# Mutating a nanobody against a bacterial retroviral-like aspartic protease

Target, a bacterial retroviral-like aspartic protease: MGILVKQVVLRGDKGQVELDGMFDTGATYSVIRKDIAEQIATVIPLDEPITLRTAERGRQLTVTHRVVLTIWLNGYRLSDEFLVLEELSRPVLIGAATMQKWRIRLDMANEEVIVDPTATELWLL

Starting nanobody, numbered sequentially along the chain: QVQLQESGGGLVQAGGSLRLSCAASGSISSKAIITWYRQAPGKQREWVATMINEREIYYASSVEGRFTLSRDNAKNTVYLQMNSLKPEDTAVYYCNLIQGGGTYWGQGTQVTVSS

Here is the predicted structure of the unmutated complex.
Amino acid sequence: MGILVKQVVLRGDKGQVELDGMFDTGATYSVIRKDIAEQIATVIPLDEPITLRTAERGRQLTVTHRVVLTIWLNGYRLSDEFLVLEELSRPVLIGAATMQKWRIRLDMANEEVIVDPTATELWLL
Amino acid sequence: QVQLQESGGGLVQAGGSLRLSCAASGSISSKAIITWYRQAPGKQREWVATMINEREIYYASSVEGRFTLSRDNAKNTVYLQMNSLKPEDTAVYYCNLIQGGGTYWGQGTQVTVSS
Repeated sequence: MGILVKQVVLRGDKGQVELDGMFDTGATYSVIRKDIAEQIATVIPLDEPITLRTAERGRQLTVTHRVVLTIWLNGYRLSDEFLVLEELSRPVLIGAATMQKWRIRLDMANEEVIVDPTATELWLL
Repeated sequence: QVQLQESGGGLVQAGGSLRLSCAASGSISSKAIITWYRQAPGKQREWVATMINEREIYYASSVEGRFTLSRDNAKNTVYLQMNSLKPEDTAVYYCNLIQGGGTYWGQGTQVTVSS
């Protein structure tokens, strides 16, 4: 498991922000703090709440909303939904589901976040 | 509706300092996202620094340790203190404000760093 921090651009329908994105293979879903999400994107209610387990013993978080964001990373345009949390110590966390969707790897030895260039070749077959 | 005006640009020798100001025509929200960008001739616009909620500040690696972003709420003004300037810092600098569902841009101020 690994955590790397890399500068990203997050772009929603209302605006964009540039900041350090935390890439964490130990987190299932990508999450964003509510104060940022509300400023850059339309916040969308989930049809059913999602429960997240945390590393703290016996602690759970309930998520009721999401946003859809474009992620610019290393010159590549990526996208995913981000679950909205009111309290998050970091502004944004990019989780394993997003990294698998775009075949993003963490190179811990070189401290690099690597996007597979072929992952951005989109096909309709 | 908020109007933004940058000022404080000019010609400076390498190693020098400048302070850019971005004056807003109205109050800047405590929840605003404030961003400085720069654009050199023939180049794409480049991110410089972001402030979120008056306290979380992020810098591009090319300026970290040399530039400091701050704001003065009584004056409705945002500042970019630029120290240890290099010729590659030469650009037009723009401030950007996101608040209340709106996005606002200034017209820019020229910074020229001579060697």

All structures and outcomes here are computed predictions rather than measurements.

## Step 1: R55→G

Problem: The binder's R55, in CDR2, has no steady contact with the target. I'm curious: does R55→G leave the target bound more firmly than the starting design does?

Solution: Yes, more firmly, the prediction says, and this variant becomes the current lead. G55 makes no steady contact either, so contacts don't explain the gain. Glycine may let the loop turn more comfortably.

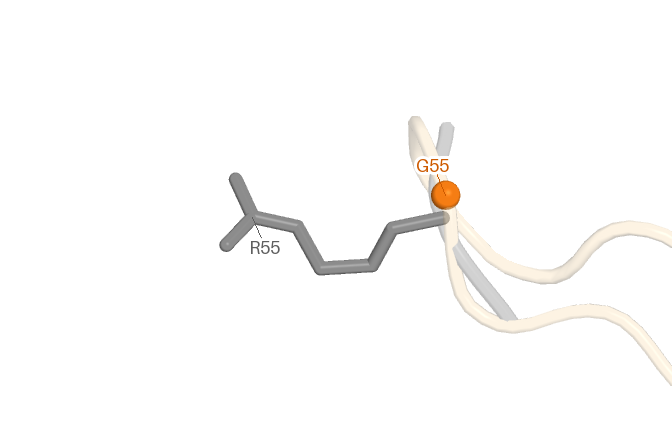
R55→G, with the old side chain gray and the new orange; target residues, blue in close-ups, are too distant to appear here. Dashes in these pictures mark polar contacts in a single prediction; the text goes by what most predictions agree on, which may be fewer bonds.

## Step 2: Y58→R

Problem: In CDR2, Y58 rests against the target's L19, D20 and P91. How would you characterise the impact of Y58→R on the bound state?

Solution: The modelled bound state is greatly destabilised, and no reliable pose emerges. A flexible, charged arginine probably cannot replace a flat ring lying against leucine and proline.

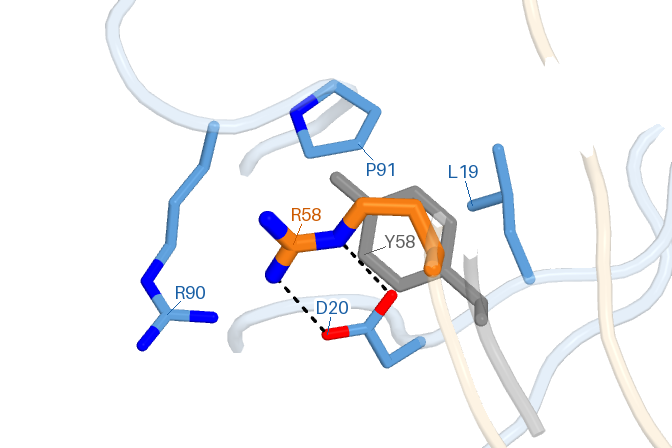
Y58→R with target residues L19, D20, R90 and P91.

## Step 3: T50→K

Problem: T50, in CDR2, hydrogen-bonds to the backbone of the target's E18. Claim: the T50→K variant is a better binder than the current lead. Agree or disagree?

Solution: Disagree; it is predicted to bind far worse, with no convincing placement on the target. Lysine can donate hydrogen bonds, but it is probably too long to stand in for a short hydroxyl so near the target's backbone.

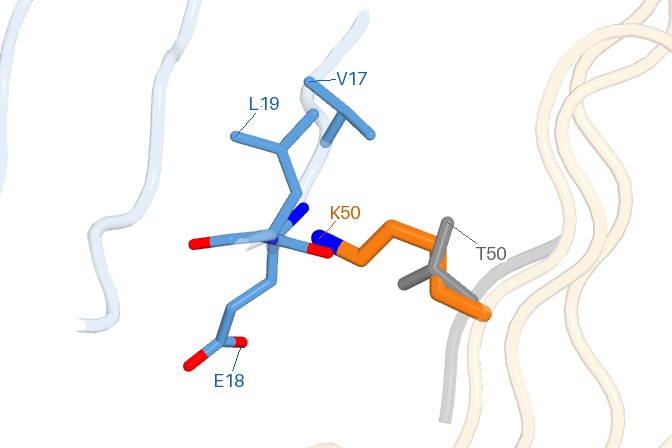
T50→K, overlaid on the earlier pose, with target residues V17, E18 and L19.

## Step 4: I52→D

Problem: The binder's I52, also in CDR2, packs against I36 on a target helix. Would I52→D make the binder better?

Solution: Probably not; it looks far worse, and the predicted docking becomes uncertain. Aspartate likely spoils a hydrophobic contact while putting negative charge near the target's D35.

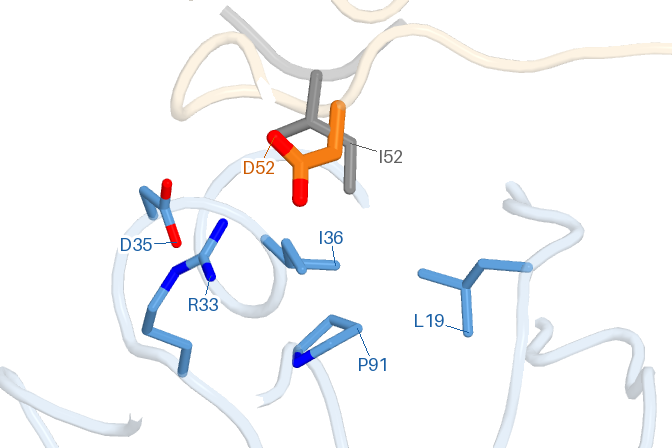
I52→D, overlaid on the earlier pose, with target residues L19, R33, D35, I36 and P91.

## Step 5: I98→T

Problem: In the current lead, I98 of CDR3 only grazes the target's Q16 and Q39. Give me a call on I98→T: keep, cut, or indifferent?

Solution: Indifferent; predicted binding is flat, so the lead stands. T98 brushes the target's K14, G15, Q16 and Q39, while the binder's K31 loses its backbone hydrogen bond to Q39. Isoleucine's light contact apparently contributes little that threonine cannot match.

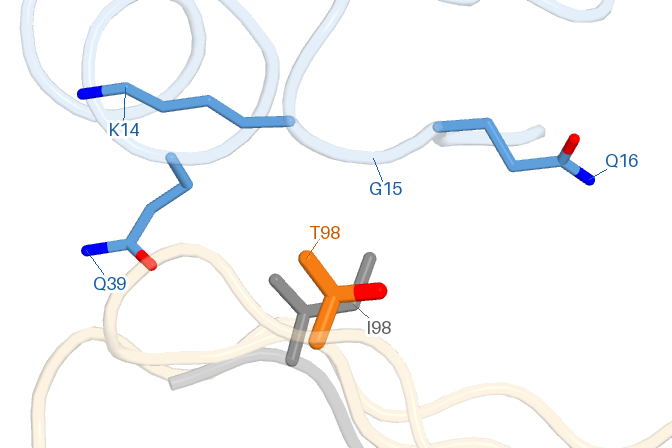
I98→T with target residues K14, G15, Q16 and Q39.

## Step 6: T103→N

Problem: T103, in CDR3, makes faint contact with the target's K14 and G15. Does T103→N strengthen how the binder holds onto the target?

Solution: No, predicted binding stays roughly where it was, and T103 remains. N103 skims the same two residues. This looks like the rim of the interface, where either small polar side chain will do.

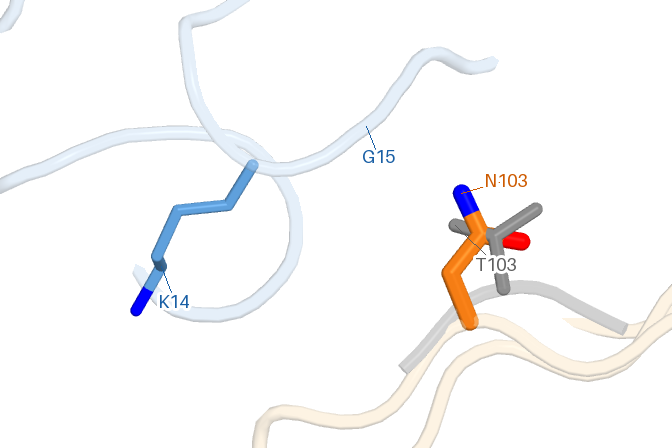
T103→N with target residues K14 and G15.

## Step 7: Q99→T

Problem: The binder's Q99, in CDR3, just reaches the target's Q39. I'd appreciate your insight: does Q99→T give a firmer hold than the current lead has?

Solution: No, the predicted hold is less firm. T99 still grazes the target's Q39, but the backbone hydrogen bond from the binder's K31 to that residue disappears. Step 5 lost the same bond at no evident cost, so the contacts don't fully explain this decline.

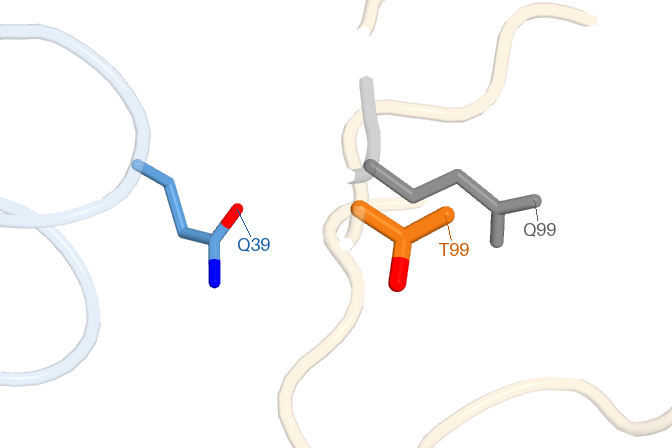
Q99→T with target residue Q39.

## Step 8: I98→Y

Problem: The binder's I98 lies in loose contact with the target's Q16 and Q39. What impact does I98→Y have on the bound state?

Solution: The computed bound state is severely destabilised, leaving no trustworthy pose. A light contact need not mean ample room: the space that accepts isoleucine or threonine may be too tight for a rigid aromatic ring.

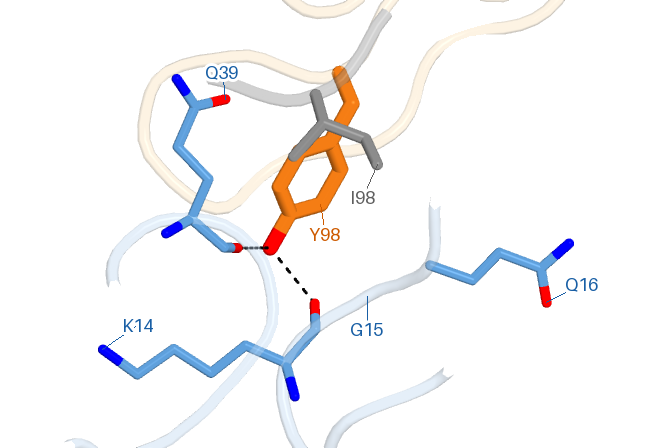
I98→Y with target residues K14, G15, Q16 and Q39.

## Step 9: T50→V

Problem: The binder's T50 hydrogen-bonds to the backbone of E18, on a target strand. Claim: T50→V binds better than the current lead. Agree or disagree?

Solution: Disagree; it is expected to bind much worse, and it finds no dependable pose. Valine has nearly threonine's shape, with a methyl in place of the hydroxyl. Together with the lysine result, this suggests that the position needs a hydrogen-bonding group on a short side chain.

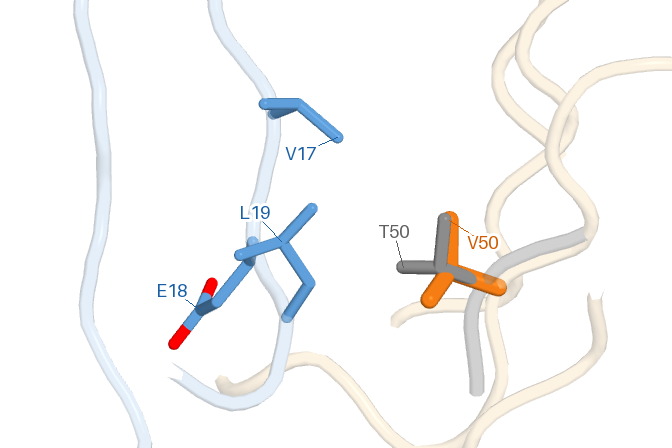
T50→V, overlaid on the earlier pose, with target residues V17, E18 and L19.

## Step 10: E56→D

Problem: E56, in CDR2, forms a salt bridge with the target's R33, though it also sits near the target's like-charged D35. Would E56→D improve the binder?

Solution: Probably not; it looks far worse, and the modelled arrangement is unreliable. Aspartate keeps the charge but is one methylene shorter, which may leave it unable to pair well with the target's R33.

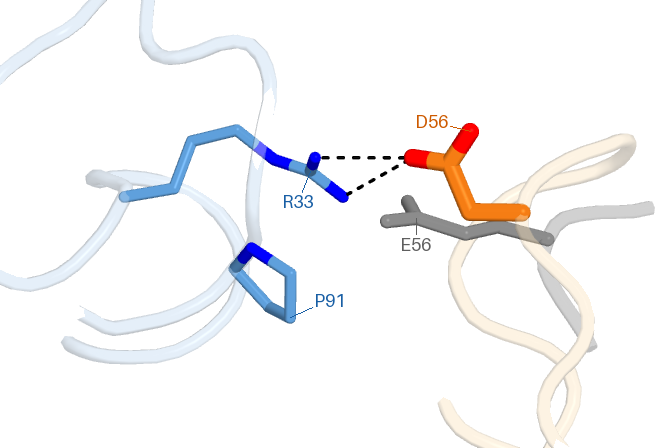
E56→D with target residues R33 and P91.

## Step 11: Y58→H

Problem: The ring of the binder's Y58 lies against the target's L19, D20 and P91. Your call on Y58→H: keep, cut, or indifferent?

Solution: Cut; predicted binding worsens, though less than with arginine. H58 still packs against the target's L19 and P91 but loses D20, and a new contact between the binder's I33 and the target's I36 does not make up the difference. A smaller ring seems to do only part of tyrosine's job.

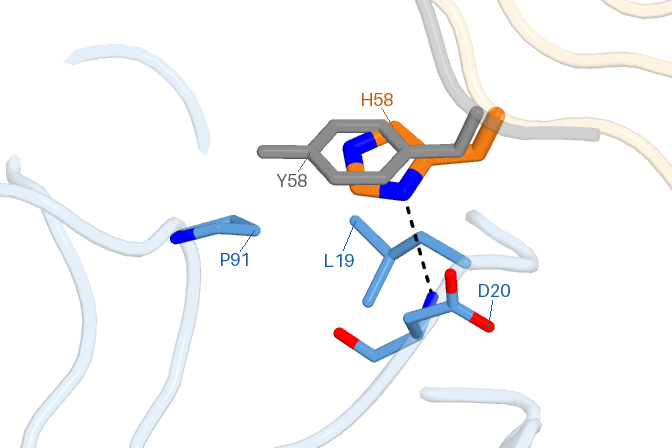
Y58→H with target residues L19, D20 and P91.

## Step 12: E56→L

Problem: The binder's E56 is attracted to the target's R33 and lies close to its negatively charged D35. Does E56→L strengthen the binder's hold?

Solution: No, predicted binding gets far weaker, with no credible pose. Leucine removes any repulsion from the target's D35, but it cannot form the salt bridge. Since aspartate also fares badly, both charge and reach appear to matter.

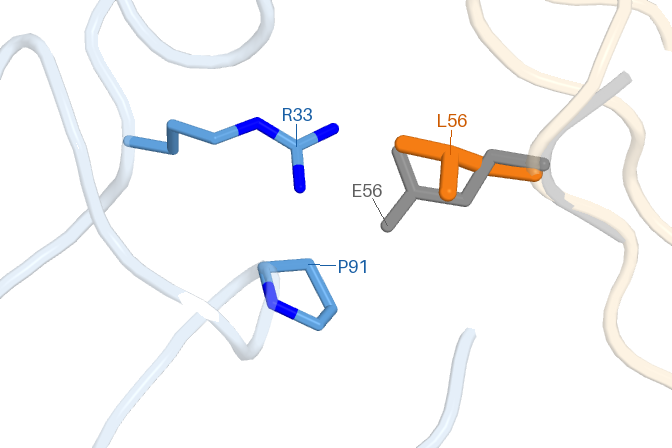
E56→L, overlaid on the earlier pose, with target residues R33 and P91.

## Step 13: I98→L

Problem: The binder's I98 has only a glancing contact with the target's Q16 and Q39. I wonder: does I98→L leave the target more firmly bound than the current lead does?

Solution: Yes, more firmly in the prediction, and the mutation joins R55→G in the current lead. L98 packs against the target's G15 and Q39. Leucine is the same size as isoleucine but branches one carbon farther out, which may let it reach surface that isoleucine and threonine only skim, without tyrosine's bulk.

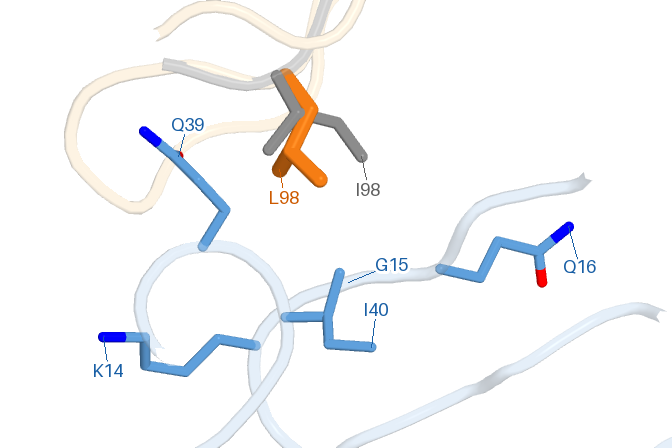
I98→L with target residues K14, G15, Q16, Q39 and I40.

## Step 14: Y59→N

Problem: Y59, in CDR2, makes no lasting contact with the target. How would you describe the effect of Y59→N on the bound state?

Solution: The modelled bound state is stabilised, so the current lead now carries R55→G/I98→L/Y59→N. N59 comes just within reach of the target's Q7. So faint a contact hardly explains the gain, which may be indirect.

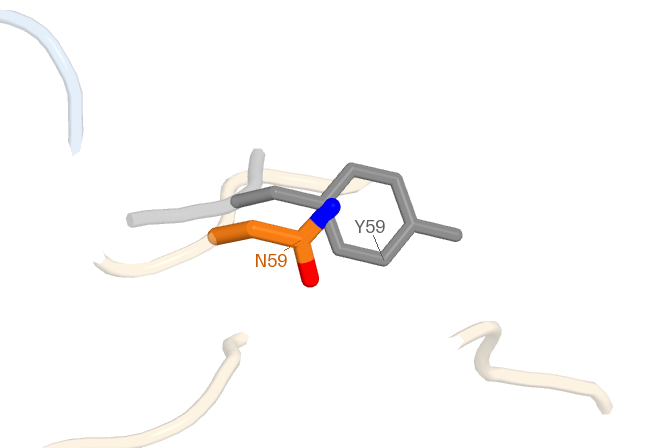
Y59→N, with no target residue near enough to be drawn.

## Step 15: K31→N

Problem: In the current lead, K31 of CDR1 only brushes the target's Q39. Claim: K31→N makes a better binder. Agree or disagree?

Solution: Disagree; it is predicted to be about equal, and K31 stays. N31 hydrogen-bonds to the target's Q39 through both its backbone and its side chain. Such bonds, if exposed, may simply replace those that water would make.

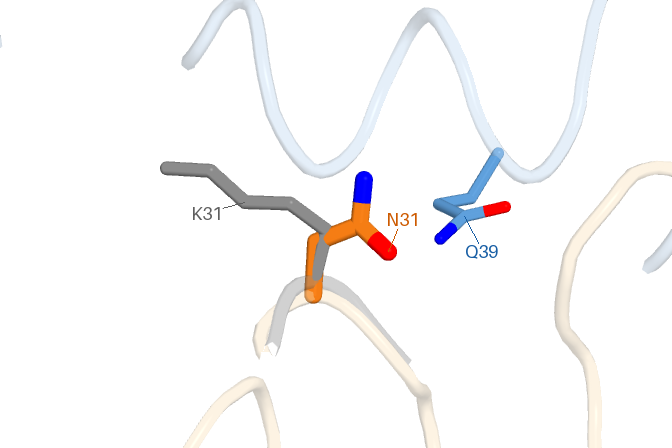
K31→N with target residue Q39.

## Step 16: K31→Q

Problem: The binder's K31 remains in slight contact with the target's Q39. Would K31→Q make the binder better?

Solution: Probably not; predicted binding looks unchanged, and the lead stands. Q31 makes a backbone hydrogen bond to the target's Q39. Lysine, asparagine and glutamine perform alike, suggesting that this position tolerates a range of polar side chains.

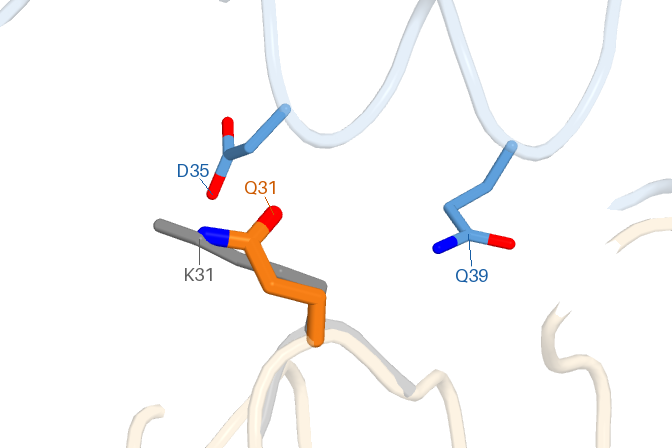
K31→Q with target residues D35 and Q39.

## The final design

The best design carries R55→G/Y59→N/I98→L. It is predicted to bind far better than the starting nanobody, with a confidently modelled interface.

Final sequence: QVQLQESGGGLVQAGGSLRLSCAASGSISSKAIITWYRQAPGKQREWVATMINEGEIYNASSVEGRFTLSRDNAKNTVYLQMNSLKPEDTAVYYCNLLQGGGTYWGQGTQVTVSS

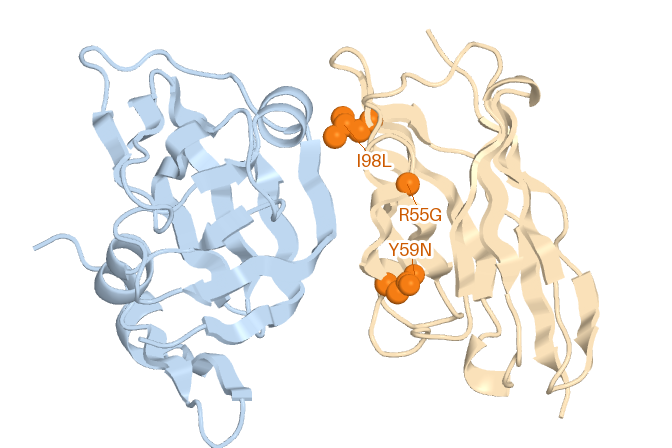
The whole final complex, with the target pale blue, the binder pale orange and the side chains that differ from the start as orange spheres.

## What this target wants from a binder

The predictions favor preserving four CDR2 residues. T50 offers a short hydroxyl to the backbone of the target's E18, and I52 a hydrophobic side chain to its I36. E56 supplies an acid long enough to reach the target's R33, and Y58 a large aromatic ring across its L19, D20 and P91. Every replacement tried at these positions lowers predicted binding, even the conservative T50→V and E56→D.

Other modelled contacts go untested by mutation. The binder's I33 packs against the target's V17 and Q39, and its N53 hydrogen-bonds to the target's D35. From the framework, Y37 packs against and hydrogen-bonds to the target's E18, while W47 rests on the target's Q7 and E18.

At binder position 98, the predictions favor leucine, a medium-sized aliphatic side chain that fits against the target's G15 and Q39. They also favor glycine at 55 and asparagine at 59, for reasons the contacts leave open, while positions 31 and 103 accept the polar alternatives tried. They argue against charge in place of I52 or Y58, tyrosine's bulk at 98 and threonine at 99.